Tuning a minibinder against CbbY

The target is the haloacid dehalogenase-like domain of CbbY from Pseudomonadota: MMTRVAALIFDVDGTLAETEEAHRYAFNRAFSESGLNWTWNQAIYRQLLKVSGGKERILAFAPDASPELVAGLHSRKNQIYSKMVASGQVSFRPGIESLISSARAQGLKLAIATTATRANVEALLGARKAFFHTIACAEDVRKKKPDPEVYALVLKRLDLTADKCLVLEDSPNGLTAATALGLKVIVTPSLYTRGQDFSAAAAVLPDLGGVTLAQLIDLKG

The starting design is a 90-residue minibinder: MSEENYSPSFYVEEIFKFMKKFAESGELPSFPEYMRGEKILFKLQERAKEEGNEELIEIIKELMQYLYKEDPKKLVELLQSEEVRKLVEN

Predicted starting complex, target first:
Amino acid sequence: MMTRVAALIFDVDGTLAETEEAHRYAFNRAFSESGLNWTWNQAIYRQLLKVSGGKERILAFAPDASPELVAGLHSRKNQIYSKMVASGQVSFRPGIESLISSARAQGLKLAIATTATRANVEALLGARKAFFHTIACAEDVRKKKPDPEVYALVLKRLDLTADKCLVLEDSPNGLTAATALGLKVIVTPSLYTRGQDFSAAAAVLPDLGGVTLAQLIDLKG
Amino acid sequence: MSEENYSPSFYVEEIFKFMKKFAESGELPSFPEYMRGEKILFKLQERAKEEGNEELIEIIKELMQYLYKEDPKKLVELLQSEEVRKLVEN
């Protein structure tokens, strides 16, 4: 009987896809188009990700950049990123599509709890957005992870208690947000969150490749 | 050893073979294909730095610009230039 888990709740960035790599590429392309000899490799970008916000990351890298240059680069990066996502160039991480298909076949509700914008989430999901009972995005909440608000909203919309849900996350902030409400979390660290503290997770897996829904439900405990 | 440690000429050949397909067909690489190209260029840059090849380091900056501008034709043209070949063969 599958009543112990009635819903899967997905984070987006780093969990469904390595979207920060797409952002990093889009930044580098914006820099190149603007005639700047700036290249953010993964090591540089990992450090910049400690700063919240794309404009703030440009300023952290180039403190002397004018506000006009920063705004232009950030706007262009968003245009490039949106085009990449809309054209299907950003692939789901291993096992995500298979897990979504298995959960649907077994009648589980699917939900998203993310700090990403609705436009970016829906572009990434494409036709798959119809598979989700609810999608809670940046526009739906006032506080970002690690505040639990986005997960609380999802639980309310699903009309489910935390013990009936399993969360998939990649980050310590997302883990903290979900566990504050008693949600069990399987963490699949992303490229940029590897090596961080996930001790509160029910399990930590490198990705979901070859992992079945039944195995995830067992790991929930 | 977890990574390959090849000569600069090897990586020039790898990125050339990889990008030539797109330069000849007129097709643009997909995002994952650009990321593979980026990885090869970062490896080339690492090797150029280890060898102290300052001229190659500077040309790699231009190669990266053509990659990010999605211009495989110009990237391939520069890779085929006598300037680049002299720098990796000498």
């Amino acid at each position: 009987m599958m009543t112990r888990v009635a819903a899967l709740i997905f984070d987006v960035d780093g969990t469904l896809a390595e979207t920060e790599e797409a952002h990093r590429y889009a930044f580098n392309r914006a820099f190149s188009e603007s005639g700047l000899n700036w290249t953010w490799n993964q090591a540089i970008y990992r450090q910049l990700l400690k700063v919240s916000g794309g404009k703030e990351r440009i300023l952290a890298f180039a403190p002397d950049a004018s506000p006009e240059l920063v705004a232009g680069l950030h706007s262009r990066k968003n245009q490039i990123y949106s085009k990449m996502v809309a054209s299907g160039q950003v692939s789901f991480r291993p096992g995500i599509e298979s897990l979504i298909s298995s959960a649907r076949a077994q009648g589980l509700k699917l939900a998203i709890a993310t700090t990403a914008t609705r436009a970016n989430v829906e572009a990434l999901l494409g036709a798959r957005k119809a598979f989700f009972h609810t999608i809670a995005c940046a526009e739906d909440v006032r506080k970002k992870k690690p505040d639990p608000e986005v997960y609380a909203l999802v639980l309310k919309r699903l009309d489910l208690t935390a013990d009936k849900c399993l969360v998939l996350e990649d980050s310590p902030n997302g883990l903290t947000a979900a566990t504050a409400l008693g949600l069990k979390v399987i963490v699949t660290p992303s490229l940029y969150t590897r090596g961080q503290d996930f001790s509160a997770a029910a399990a930590v897996l490198p990705d979901l490749g070859g992992v079945t829904l039944a195995q995830l439900i067992d790991l929930k405990g | 050893m977890s990574e390959e440690n090849y000569s600069p000429s090897f990586y020039v050949e790898e990125i050339f073979k990889f990008m030539k397909k797109f330069a000849e067909s007129g097709e643009l690489p997909s995002f994952p294909e650009y990321m593979r190209g980026e990885k090869i260029l970062f490896k080339l840059q690492e090797r150029a730095k280890e060898e102290g090849n300052e001229e190659l380091i500077e040309i790699i900056k231009e190669l990266m610009q053509y990659l990010y501008k999605e211009d495989p034709k110009k990237l391939v043209e520069l890779l085929q230039s006598e300037e680049v070949r002299k720098l990796v063969e000498n």

The site on CbbY is mostly helical, with E21, A22, R24, Y25, N28, R29, S32, E33, Q42 and M84 in helices and N37, T39, W40, N41 and Q89 in loops. All the structures and binding effects here, however believable, are computed rather than measured. Each mutant is built on the best design so far, the incumbent, and compared with it.

Mutant 1. E38->M, in the binder's second helix, is predicted to bind worse. It trades a negative charge for a flexible, greasy side chain. Neither the start nor this mutant can be placed reliably on the target, so no contact explains the loss.

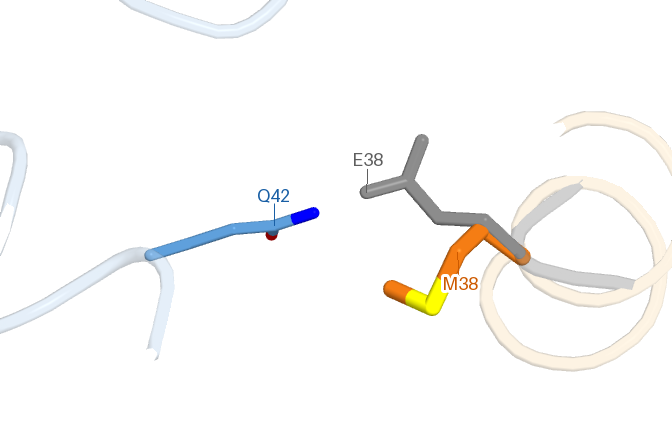
E38->M near target Q42, with the old side chain in gray, the new one in orange and the target in blue. Throughout, dashed lines are the polar contacts of just the one model drawn; the text counts only contacts that most of the models share.

Mutant 2. With F31->E, in the same helix, the modelled interaction gets weaker. Replacing an aromatic ring with an acid removes surface that could be buried, though the binding arrangement is still uncertain.

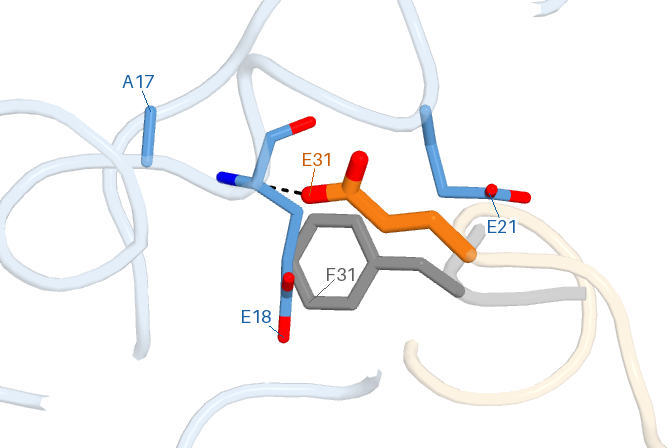
F31->E with target A17, E18 and E21.

Mutant 3. F31->L and E38->P, joined by K61->I in the third helix, give a predicted loss. Proline tends to disrupt helices, but without a dependable model of the complex, any of these changes could be responsible.

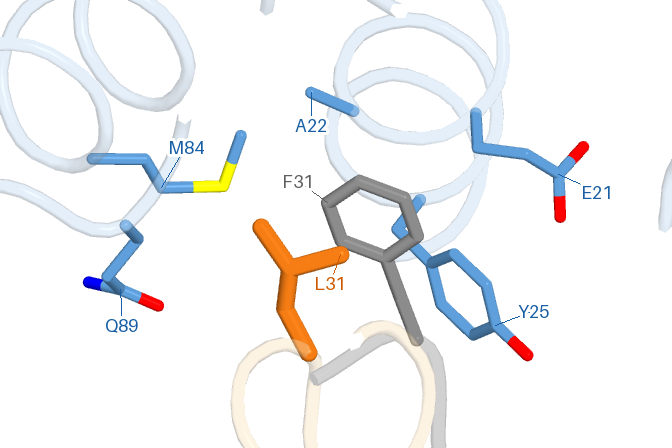
F31->L beside target E21, A22, Y25, M84 and Q89.

Mutant 4. P32->H and E38->H, both in the second helix, are predicted to destabilize the complex. Polar rings replace a rigid proline and an acid, and where the binder sits remains unresolved.

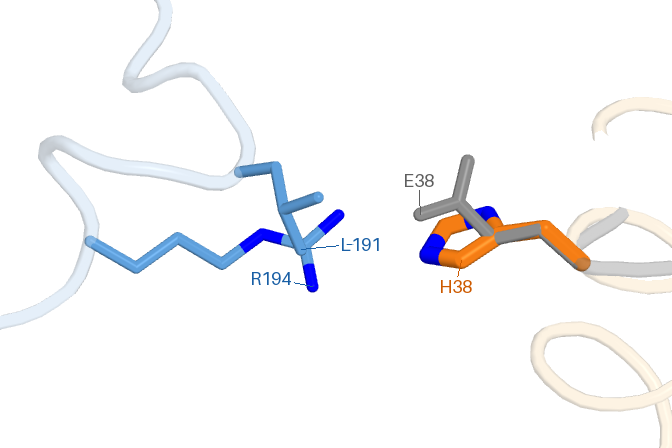
E38->H with target L191 and R194.

Mutant 5. Leucines at the same positions, P32->L and E38->L, also weaken the modelled interaction. Their added hydrophobic surface does not settle the binder onto a definite site.

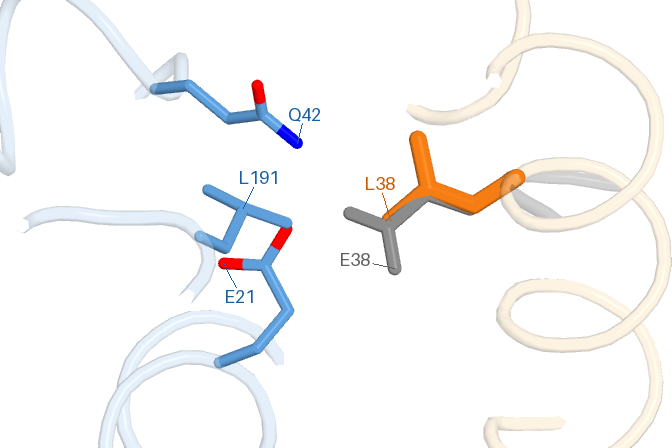
E38->L with target E21, Q42 and L191.

Mutant 6. The combination of F31->K, E38->D and K61->R is predicted to bind worse. The last two preserve charge, while the first turns a ring into a cation. There are no trustworthy contacts to interpret, and the start remains the incumbent.

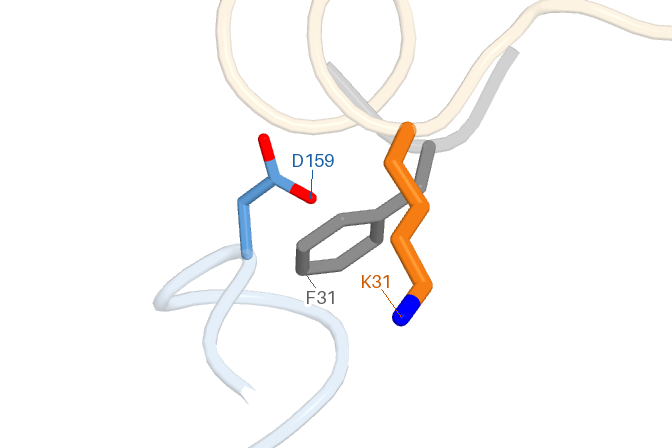
F31->K with target D159.

Mutant 7. Y34->Q in the second helix and N90->Q at the binder's C-terminus bring a large predicted gain. The binder now docks in a well-defined way. Its Q34 lies against target Y25 and hydrogen bonds to it, while its Q90 makes no lasting contact. An amide is a good partner for tyrosine, which suggests Q34 matters more, but neither change is tested alone. Both carry forward in the new incumbent.

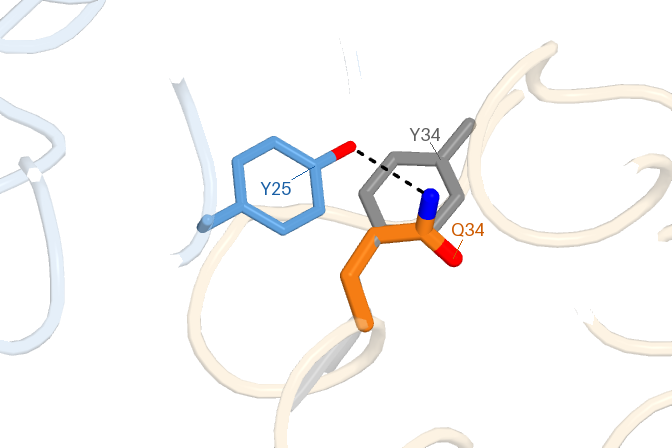
Y34->Q next to target Y25.

Mutant 8. With F42->L in the second helix and Y68->V in the third, the modelled interaction gets much weaker. In the incumbent, F42 rests on target T39 and N41, while binder Y68 nestles among target Y25, N28, R29 and T39 and hydrogen bonds to N28. The mutant has no clear docking position. Smaller aliphatic side chains probably cannot cover the same surface, and valine has no hydroxyl to offer.

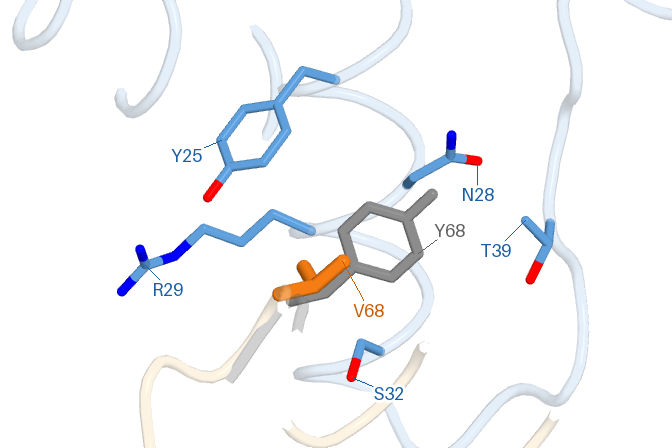
Y68->V overlaid on the incumbent's complex, with target Y25, N28, R29, S32 and T39.

Mutant 9. F31->R and F42->H are predicted to destabilize the complex severely. The incumbent's F31 lies against target A22, Y25, M84 and Q89, and its backbone hydrogen bonds to Q89. That largely nonpolar patch seems a poor home for arginine, although histidine may also fit badly against target T39 and N41. Again, the binder can no longer be placed with confidence.

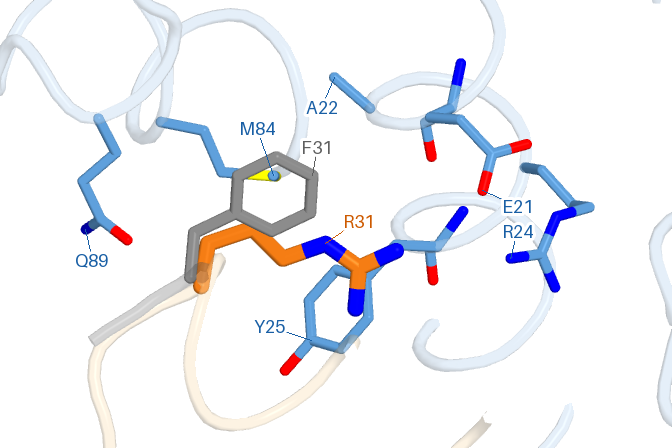
F31->R overlaid on the incumbent's complex, with target E21, A22, R24, Y25, M84 and Q89.

Mutant 10. V12->I and F18->L in the first helix, together with F42->K, produce a large predicted loss. Neither first-helix position engages the target steadily, before or after. Binder K42 gives up target T39 and N41 and only grazes target Q42. The binder shifts, bringing its L28, P29 and P32 to target R29, Y25 and Q89, respectively. That apparently cannot repay what goes missing: binder Q34's hydrogen bond and M35's packing with target Y25, and binder Q65's hydrogen bond to target S32.

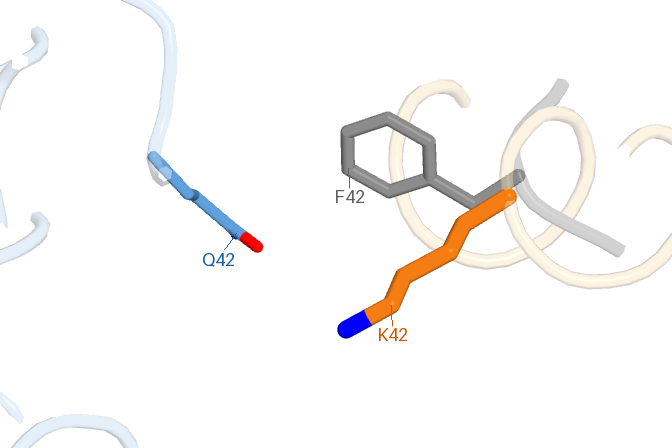
Binder F42->K near target Q42.

Mutant 11. Q65->K, in the third helix, is predicted to bind better. The glutamine touches target S32 and hydrogen bonds to it. The lysine has a backbone hydrogen bond with S32 and also reaches the target's loop residue N37, adding packing and a hydrogen bond, plausibly because it is longer. Binder K61 now leans on N37 too. This mutant becomes the incumbent.

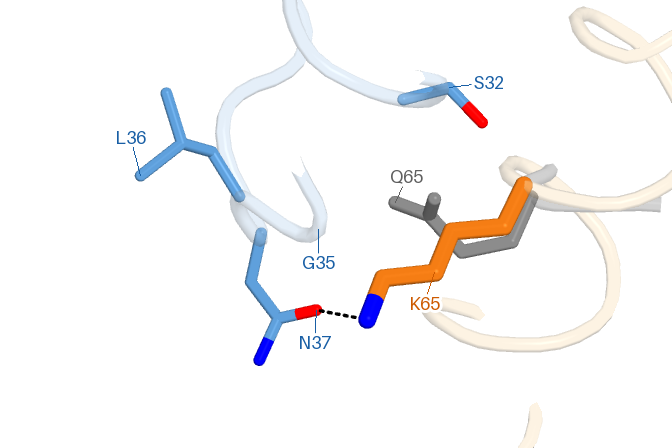
Q65->K with target S32, G35, L36 and N37.

Mutant 12. Y68->D makes the modelled interaction far weaker. The aspartate forms a salt bridge with target R24, in place of the tyrosine's broad packing and its hydrogen bond to target N28. The binder moves, gaining contacts with target Y25 and Q89 through its residues 29, 31 and 32, but its M35 leaves Y25 and its F42 leaves target T39 and N41. The tyrosine seems to hold the wider interface in register.

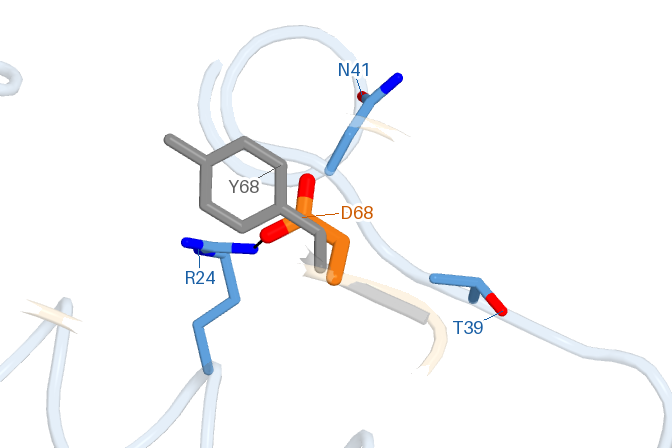
Y68->D with target R24, T39 and N41.

Mutant 13. E51->Q in the second helix, with M64->L and K69->L in the third, is predicted to stabilize the complex. Binder position 51 has no persistent contact in either form, and position 64 just brushes target T39 in both. Binder L69 keeps the lysine's contact with target S32 and extends it to E33. Elsewhere, binder F31 picks up a backbone hydrogen bond to target Q89, while binder K61 leaves target N37 and K65 loses its hydrogen bonds to S32 and N37. Leucine's wider packing may contribute, but the credit cannot be divided. All three changes join the incumbent.

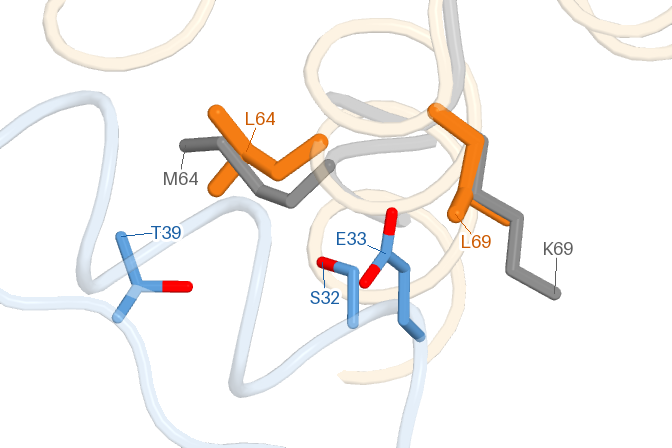
K69->L and M64->L with target S32, E33 and T39.

Mutant 14. A large predicted loss follows F42->T. With the ring gone from target T39 and N41, the binder has no convincing placement. Leucine, histidine and lysine here all came with other changes, so this mutant is the one that isolates the position. The common thread is probably that phenylalanine's broad, nonpolar face suits this loop.

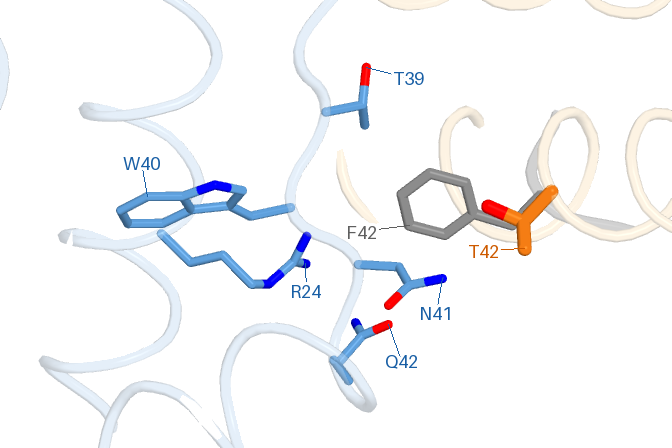
F42->T overlaid on the incumbent's complex, with target R24, T39, W40, N41 and Q42.

Mutant 15. S30->E and E70->R in the binder's loops, plus L69->V in its third helix, are predicted to bind worse. Binder E30 turns a glancing contact with target Q89 into packing and a hydrogen bond, and binder V69 still meets target S32 and E33. The likelier culprit is position 70. The glutamate hydrogen bonds to target Y25 and forms a salt bridge with target R29, whereas arginine loses both and puts a positive charge beside R29's own. The incumbent stays.

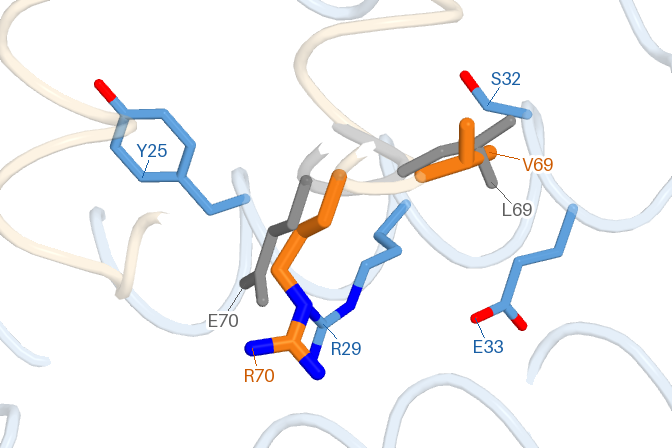
L69->V and E70->R with target Y25, R29, S32 and E33.

The best design overall is mutant 13, which carries Y34->Q, E51->Q, M64->L, Q65->K, K69->L and N90->Q. It has a confidently modelled interface and is predicted to bind far better than the start.

Its sequence is: MSEENYSPSFYVEEIFKFMKKFAESGELPSFPEQMRGEKILFKLQERAKEQGNEELIEIIKELLKYLYLEDPKKLVELLQSEEVRKLVEQ

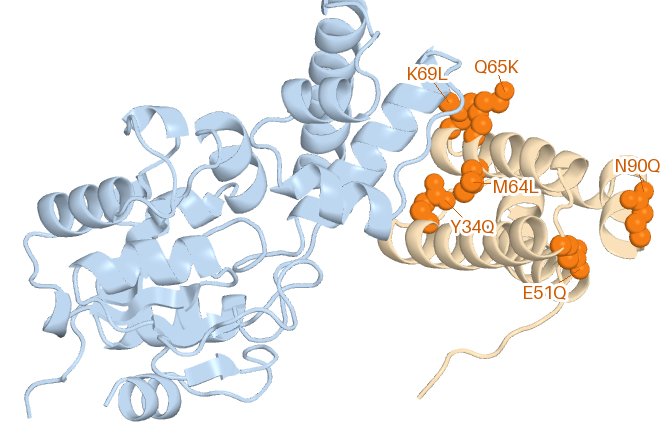
The final complex, with the target in pale blue, the binder in pale orange and side chains that differ from the start as orange spheres.

What does CbbY want from a binder? The predictions favor aromatic anchors on the binder's second and third helices: F31 on the patch around target A22, Y25 and M84, F42 on target T39 and N41, and Y68 among target Y25, N28, R29 and T39. Each has a single replacement that weakens the modelled interaction, sharply so at 42 and 68.

Target Y25 is the hub, also met by the binder's Q34 amide, M35 thioether side chain and E70 carboxylate. The favored design answers the target's arginines with acids, pairing binder E38 with target R24 and binder E70 with target R29, and lays binder L69 against target S32 and E33. Lysine is preferred to glutamine at binder position 65, although its hydrogen bonds do not persist in the final model.

The predictions argue against shrinking the aromatic anchors or making them charged, against giving up binder E38 and, less certainly, against placing a positive charge near target R29. In these models, a new salt bridge or hydrogen bond does not make up for a lost anchor.